# Tuning a helical minibinder against a YbaB/EbfC family protein

The target is a YbaB/EbfC family nucleoid-associated protein: MFGKMGDMLGKLQEMKQKADEIKSKLDGIVLKMEGAGGDIKIEITGNKKVKNIQIASALQHGSKEELEEQLTVTMNKAIEAADKLNEEEMKKAAGGLLPGM

The starting design is a 66-residue minibinder: SDIEEEIRIAIARLKEDGKPDAERFLEELLRAFREEDDPEDKAELTDMVRVFIEFVEVAERRRRRR

Predicted structure:
């Protein structure tokens, strides 16, 4: 272990720096998600900050239960899209950083 | 602690997947974490270890789907 702690710490710091870079990049990416056949539009960042929600008048004036259901589905779709984007960025960065992987 | 459990889960996964270099790296991290007495240094190490585990989990998830 003599000297290994320095090498290990350096690798961890490199990974942390890369993760911070990915987080900064994802803050600047806005995903535009749709649900309910386009009647719900959600803008969400790669870090899951919801920027905007737009609901069509037809859905707004329809069933409360339908609106609640469709908004839930659309929000989960937006969250999953943001998670996938983070996964893709992390995977691109993982090449060459992980020992033997 | 919760971080030690996370490390153990990741180690078991890497062993199962035949990734001895990454497994050994995490075993050394677990040892270093347990030996660190300074609370501030331990907290910093925890943060870095969680980032490493996230990279491992992402790499393993894609490989499992294929």

The site spans two helical stretches of the target, Met5 to Ile22 and Asn86 to Leu97, and the tail ending at Met101. It is rich in methionine and leucine, bordered by charged residues, and the binder meets it mainly with its second and third helices. All structures and binding outcomes here are computed estimates, and none has been measured.

Each round mutates the best design so far and is compared with it. Residues belong to the binder unless identified as the target's.

## Round 1: isoleucine in place of Ala22 and of Val51

This pair is predicted to diminish binding. In helix 2, Ala22 touches target Met101 and makes a backbone hydrogen bond to target Pro99. Ile22 only grazes them, and Leu14 and Glu60 also lose the tail. Ile51, in helix 3, keeps valine's partners, target Met15, Lys16 and Ala19. Crowding of the tail is plausible, though neither mutation is tested alone.

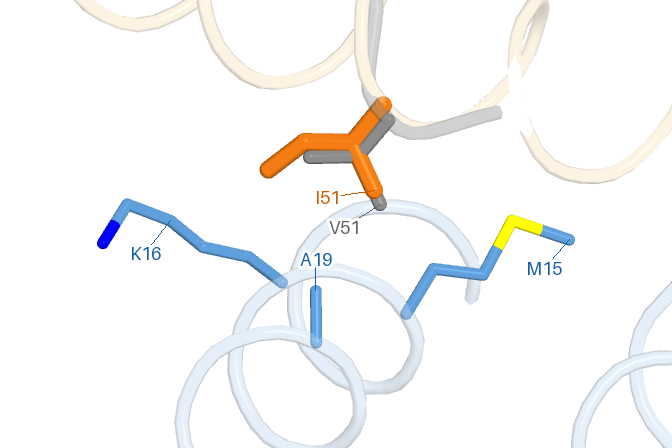
Isoleucine in place of Val51 beside target Met15, Lys16 and Ala19, with the old side chain gray, the new orange and the target blue. The close-ups each come from a single predicted structure, whose polar contacts are dashed; only those that persist from model to model count as bonds in the text.

## Round 2: leucine in place of Val56, histidine in place of Val58

The variant ranks lower. In helix 3, Val56 rests against target Leu98, and Val58 against target Glu87, Met90 and Lys91. Larger side chains may fit poorly here, but the new complex cannot be placed reliably enough to tell.

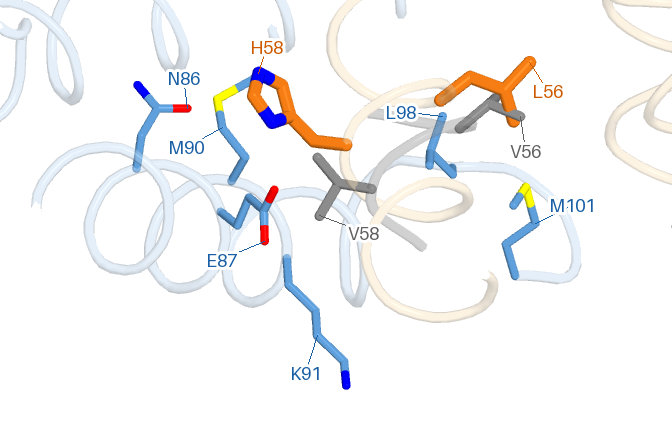
Leu56 and His58 with target Glu87, Met90, Lys91 and Leu98.

## Round 3: threonine in place of Arg62

Predicted binding is essentially unchanged. Arg62, just beyond helix 3, puts a positive charge near target Lys91. Threonine removes that like-charge pairing and touches the lysine, while Met48 loses target Leu9. Arginine stays.

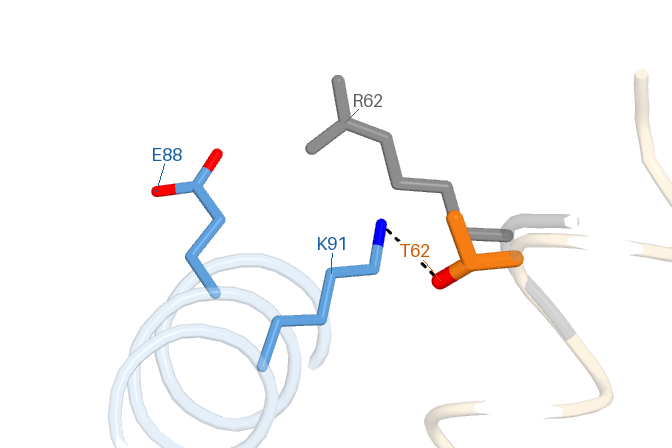
Threonine in place of Arg62, near target Glu88 and Lys91.

## Round 4: asparagine in place of Lys19, phenylalanine in place of Leu29

The two together leave the ranking about level. Loop position 19 only skims the target's tail either way. In helix 2, Phe29 covers target Met8 and Leu12 just as leucine does, while Leu14 and Ala22 lose their hold on the tail. Neither mutation is kept.

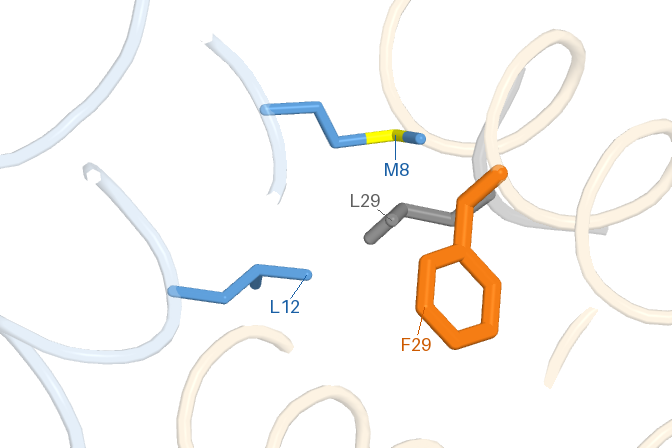
Phenylalanine in place of Leu29, against target Met8 and Leu12.

## Round 5: aspartate in place of Glu54

This makes little difference to predicted binding. Glu54 in helix 3 lies along target Met90, which the shorter aspartate hardly reaches, while Phe55 picks up target Leu97. Glutamate remains.

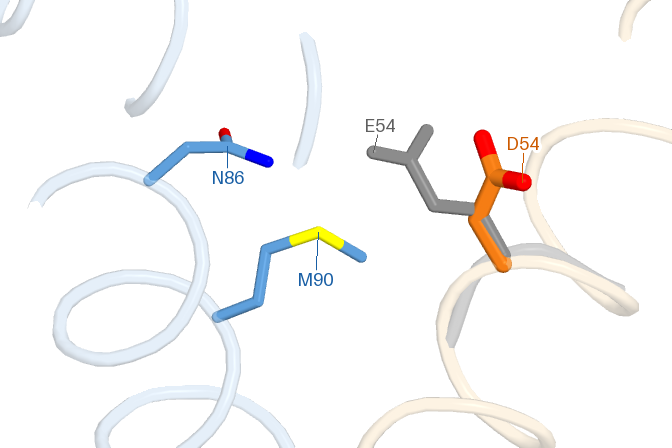
Aspartate in place of Glu54, near target Asn86 and Met90.

## Round 6: leucine in place of Glu28, glutamine in place of Arg31

The result is expected to be a weaker binder. Both positions are in helix 2. Leucine gives up Glu28's salt bridge to target Lys4 for a glancing touch on target Met8, and position 31 has no lasting contact either way. The lost bridge may matter, although removing two charges could also affect the binder's own helix.

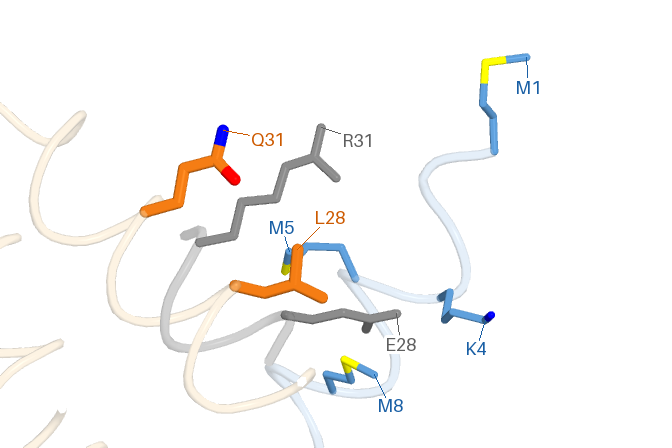
Leu28 and Gln31 with target Met1, Lys4, Met5 and Met8.

## Round 7: glutamine in place of Glu54

The ranking hardly moves, and the mutation is dropped. Glutamine keeps the length but removes the charge, and only brushes target Met90. Taken with aspartate, this suggests that Glu54's contact contributes little.

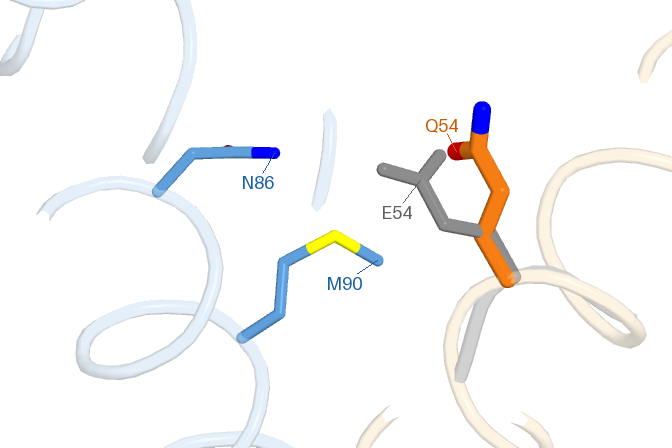
Glutamine in place of Glu54, near target Asn86 and Met90.

## Round 8: methionine in place of Ala32, alanine in place of Phe52

This pair is predicted to boost binding and becomes the best design so far. In helix 2, Met32 extends alanine's contact with target Met5 to target Met8, a flexible nonpolar chain among others like it. In helix 3, Ala52 surrenders most of the ring's contact with target Leu12, Met15, Leu98 and Pro99.

Meanwhile Phe25 gains target Met15 and Phe55 gains target Leu97, though Leu14, Asp21 and Ala22 lose tail contacts. Removing one ring may let its neighbors settle closer, but the credit belongs to the pair.

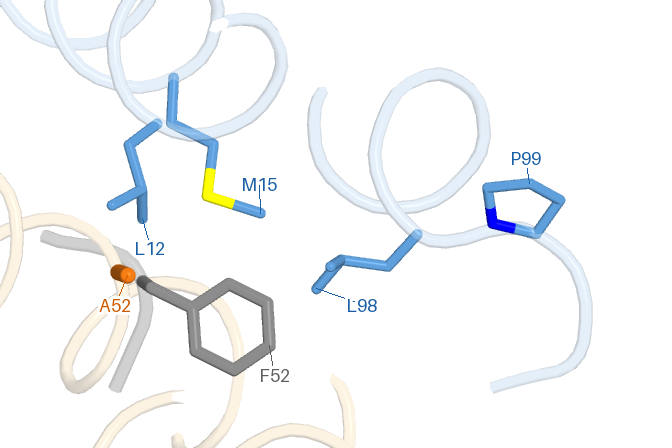
Alanine in place of Phe52, with target Leu12, Met15, Leu98 and Pro99.

## Round 9: phenylalanine in place of Glu28, valine in place of Glu36, tyrosine in place of Asp47

The variant ranks about the same and is set aside. Glu28 by now rests against target Met8, whereas Phe28 spreads across target Met5, Met8, Leu9 and Leu12. In helix 3, Tyr47 trades a salt bridge to target Lys16 for contact with target Ala19 and a hydrogen bond to target Asp20. Loop position 36 stays clear. The binder shifts and regains tail contacts, but Leu29, Met32 and Met48 each lose a partner, so gains and losses may cancel.

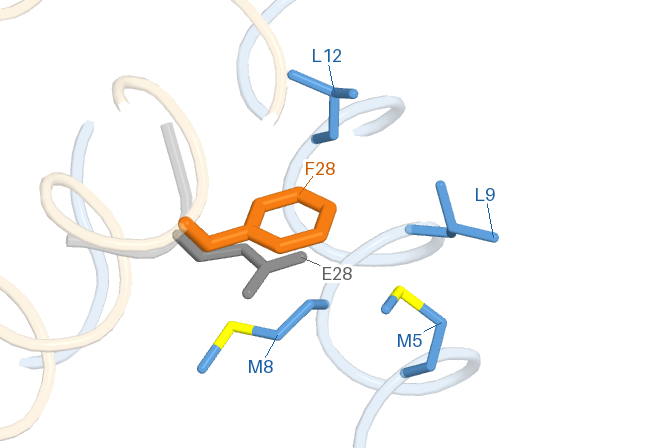
Phenylalanine in place of Glu28 beside target Met5, Met8, Leu9 and Leu12, with the old binder laid onto the new pose.

## Round 10: isoleucine in place of Asp21, serine in place of Met48, leucine in place of Phe55

Predicted binding falls sharply. Position 21 remains marginal, beside the target's tail. In helix 3, small, polar Ser48 largely abandons methionine's patch on target Leu9, Leu12 and Gln13. Leu55 keeps target Met15, Met90 and Ala94 but loses the ring's reach to target Lys18, Ala19, Ala93 and Leu97. Thinner hydrophobic coverage at both positions is the likely cost.

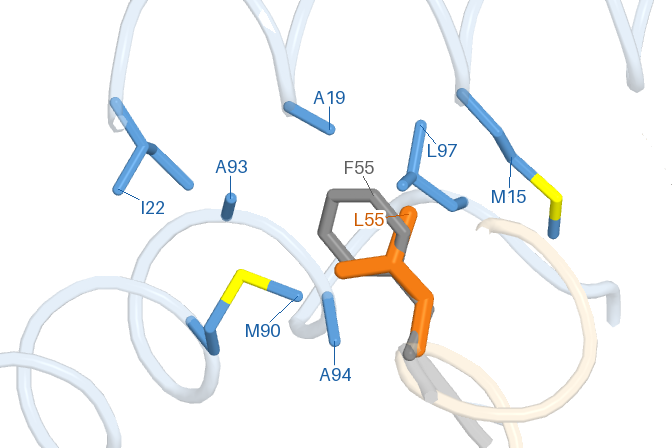
Leucine in place of Phe55, among target Met15, Ala19, Met90, Ala94 and Leu97.

## Round 11: leucine in place of Met48, isoleucine in place of Val51, lysine in place of Ala59

The trio is expected to make a stronger binder, and all three helix 3 mutations are carried forward. Leu48 keeps target Leu12 and Gln13, exchanging target Leu9 for Lys16. Ile51 retains target Met15 and Lys16. Where Ala59 hardly reaches the target, lysine lays its chain along target Ala94, Leu98 and Met101 and hydrogen-bonds to the backbone of that last residue.

Leu29 also gains target Met8, and Phe55 gains target Ile22. Lysine's hold on the tail is an attractive explanation, though it is not isolated. Ile51 has now appeared in both a lower- and a higher-ranking combination, so its own effect is unknown.

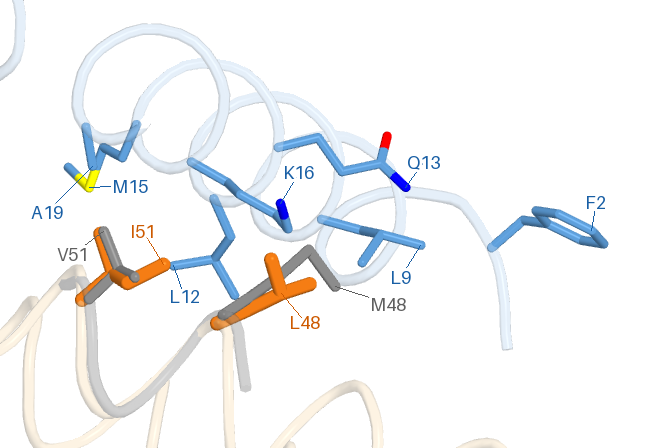
Leu48 and Ile51 with target Leu9, Leu12, Gln13, Met15 and Lys16.

## Round 12: isoleucine in place of Phe33

This mutation ranks higher and joins the best design so far. Neither side chain at this helix 2 position makes lasting contact with the target, and neighboring Met32 actually loses target Leu9 and Leu12. The contacts do not explain the gain, which might come from packing within the binder.

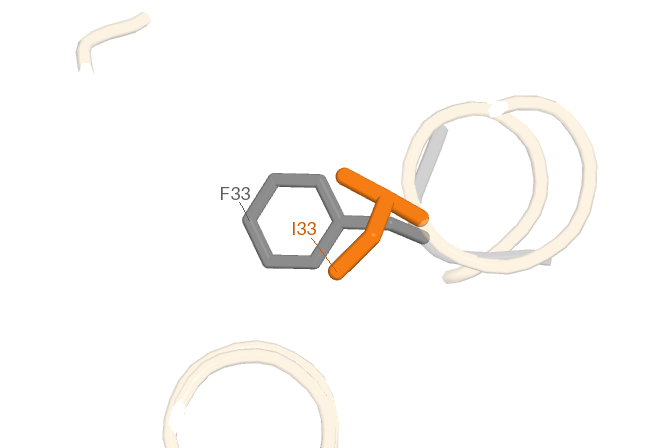
Isoleucine in place of Phe33, with no target residue close enough to draw.

## Round 13: asparagine in place of Asp17

No real change in binding is predicted. This helix 1 position has no persistent target partner, charged or neutral, and aspartate stays.

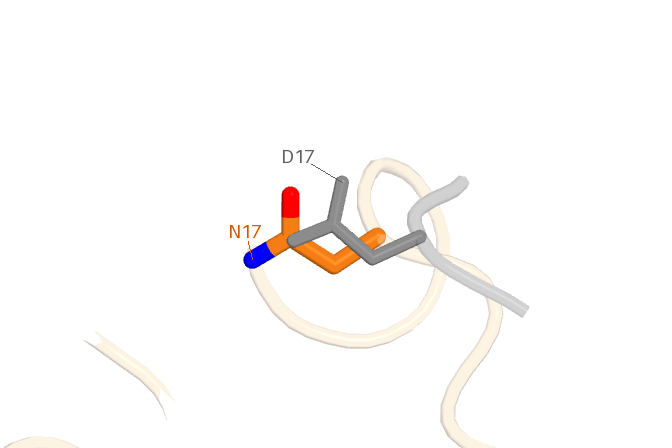
Asparagine in place of Asp17, with no target residue nearby.

## Round 14: threonine in place of Glu36

The design holds about the same rank. Neither residue engages the target from this loop, just as valine did not, and glutamate is retained.

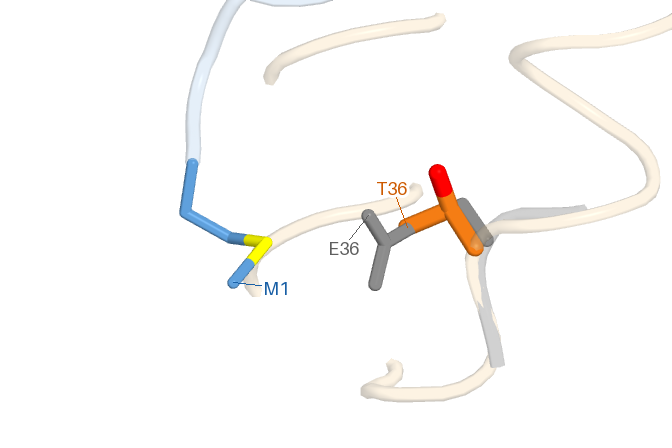
Threonine in place of Glu36, with target Met1.

## Round 15: asparagine in place of Glu16

Expected binding stays level. Like its helix 1 neighbor, position 16 sits outside the interface before and after, and the mutation is not adopted.

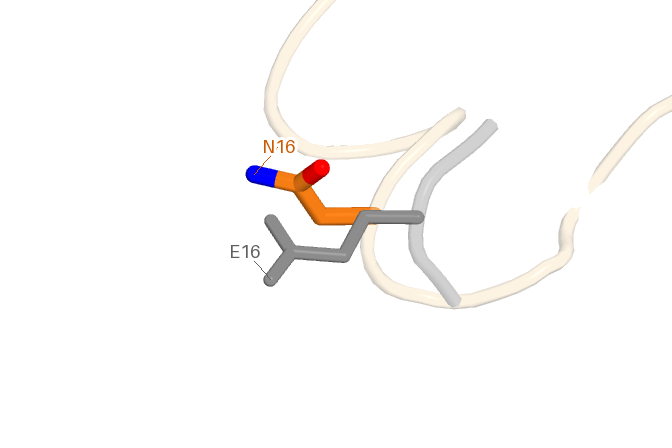
Asparagine in place of Glu16, with no target residue in range.

## Round 16: glutamine in place of Val49, glutamate in place of Lys59, isoleucine in place of Glu60

Together these are predicted to diminish binding. Positions 49 and 60 remain at the fringe, by target Leu12 and Met101 respectively. Glu59 still touches target Leu98 and Met101, but loses target Ala94 and lysine's hydrogen bonds to the tail backbone. A carboxylate cannot donate to backbone carbonyls, which may explain the drop, although polar Gln49 could also disturb the binder's packing.

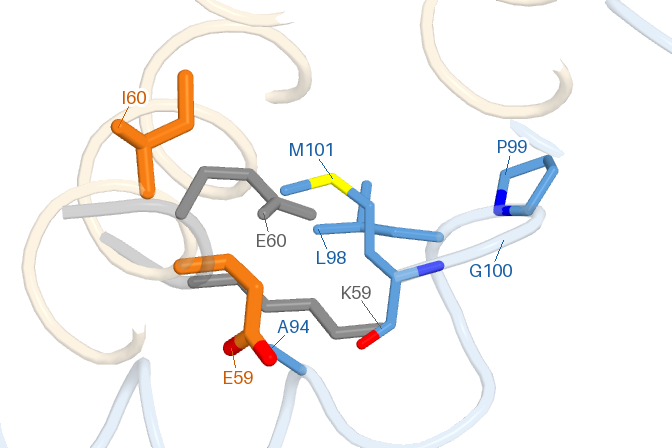
Glu59 and Ile60 beside target Ala94 and the tail from Leu98 to Met101.

## Round 17: phenylalanine in place of Asp21 and of Asp41, valine in place of Phe55

This variant is expected to be a far weaker binder, and its placement is too uncertain to read contacts from. Beforehand, Asp21 touches target Met101, Asp41 in helix 3 has no regular partner, and Phe55 bridges both helical stretches of the site. Valine probably cannot fill that space. Both variants that shrink Phe55 fare very poorly, though each also mutates Asp21 and another residue.

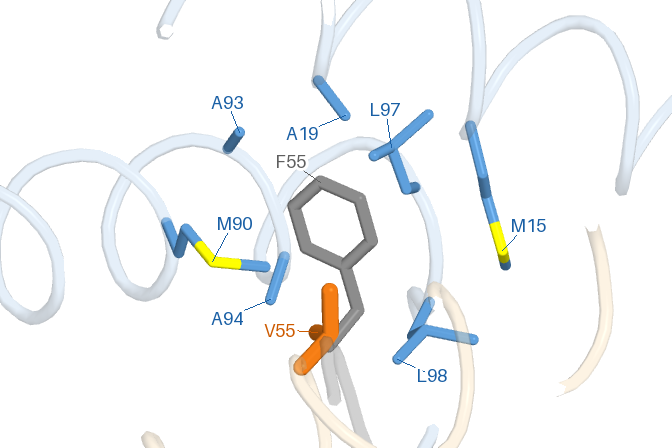
Valine in place of Phe55 among target Met15, Ala19, Met90 and Ala94, with the variant laid onto the earlier pose.

## Round 18: valine in place of Ala52

The mutation ranks far lower. Valine firms up alanine's faint contact with target Met15, and Leu14, Asp21 and Ala22 regain the tail. However, Lys59 loses target Leu98, and Arg61 loses its salt bridge to target Glu87. Size alone seems an incomplete explanation, since the starting design accommodates phenylalanine here. Valine's branch, close to the backbone, may sit badly in the helix or disturb the tighter interface.

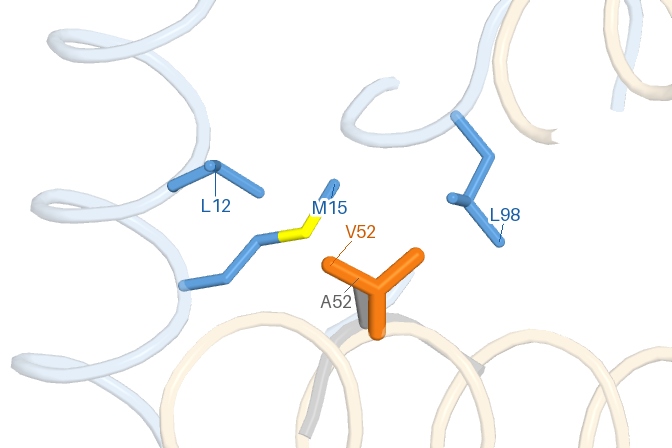
Valine in place of Ala52, near target Leu12, Met15 and Leu98.

## Round 19: histidine in place of Glu35

Predicted binding is much as before, so glutamate stays. At the end of helix 2, Glu35 just grazes target Met5, and histidine lets that marginal contact go.

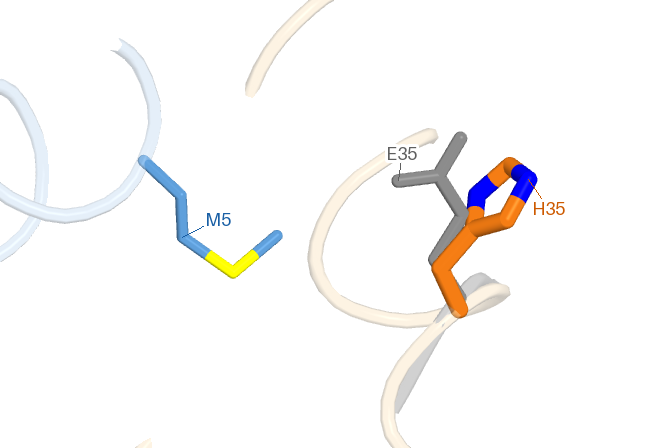
Histidine in place of Glu35, near target Met5.

## What the predictions favor

The best design overall comes from round 12 and carries Met32, Ile33, Leu48, Ile51, Ala52 and Lys59. It ranks far higher than the start, and its interface is modelled with confidence.

Its sequence is: SDIEEEIRIAIARLKEDGKPDAERFLEELLRMIREEDDPEDKAELTDLVRIAIEFVEVKERRRRRR

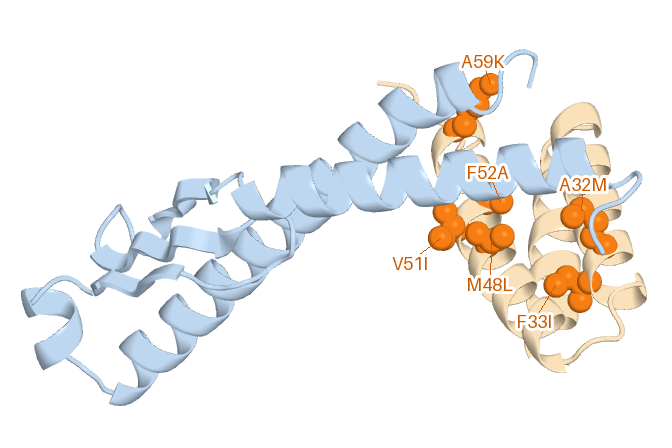
The final complex, with the target pale blue, the binder pale orange and side chains that differ from the start as orange spheres.

The predictions favor a broad hydrophobic face. Phe25, Leu29 and Met32 cover the target's Met5, Met8, Leu12 and Met15, while aliphatic residues at 48 and 51 continue the surface toward target Lys16. Position 55 appears to need a large aromatic ring to join the target's two helical stretches, with alanine beside it at 52 and valines at 56 and 58. Toward the target's C-terminus, the models favor lysine at 59 to hydrogen-bond with the tail, and retain Arg61 opposite target Glu87. Away from the interface, isoleucine is preferred to phenylalanine at 33.

The clearest thing to avoid is valine at 52. Combinations that shrink Phe55, put serine at 48, enlarge 56 and 58, or reverse the charge at 59 also rank lower, as do the pairs containing Ile22 or Leu28. Polar swaps at 16, 17, 35, 36, 54 and 62 leave predicted binding about where it was.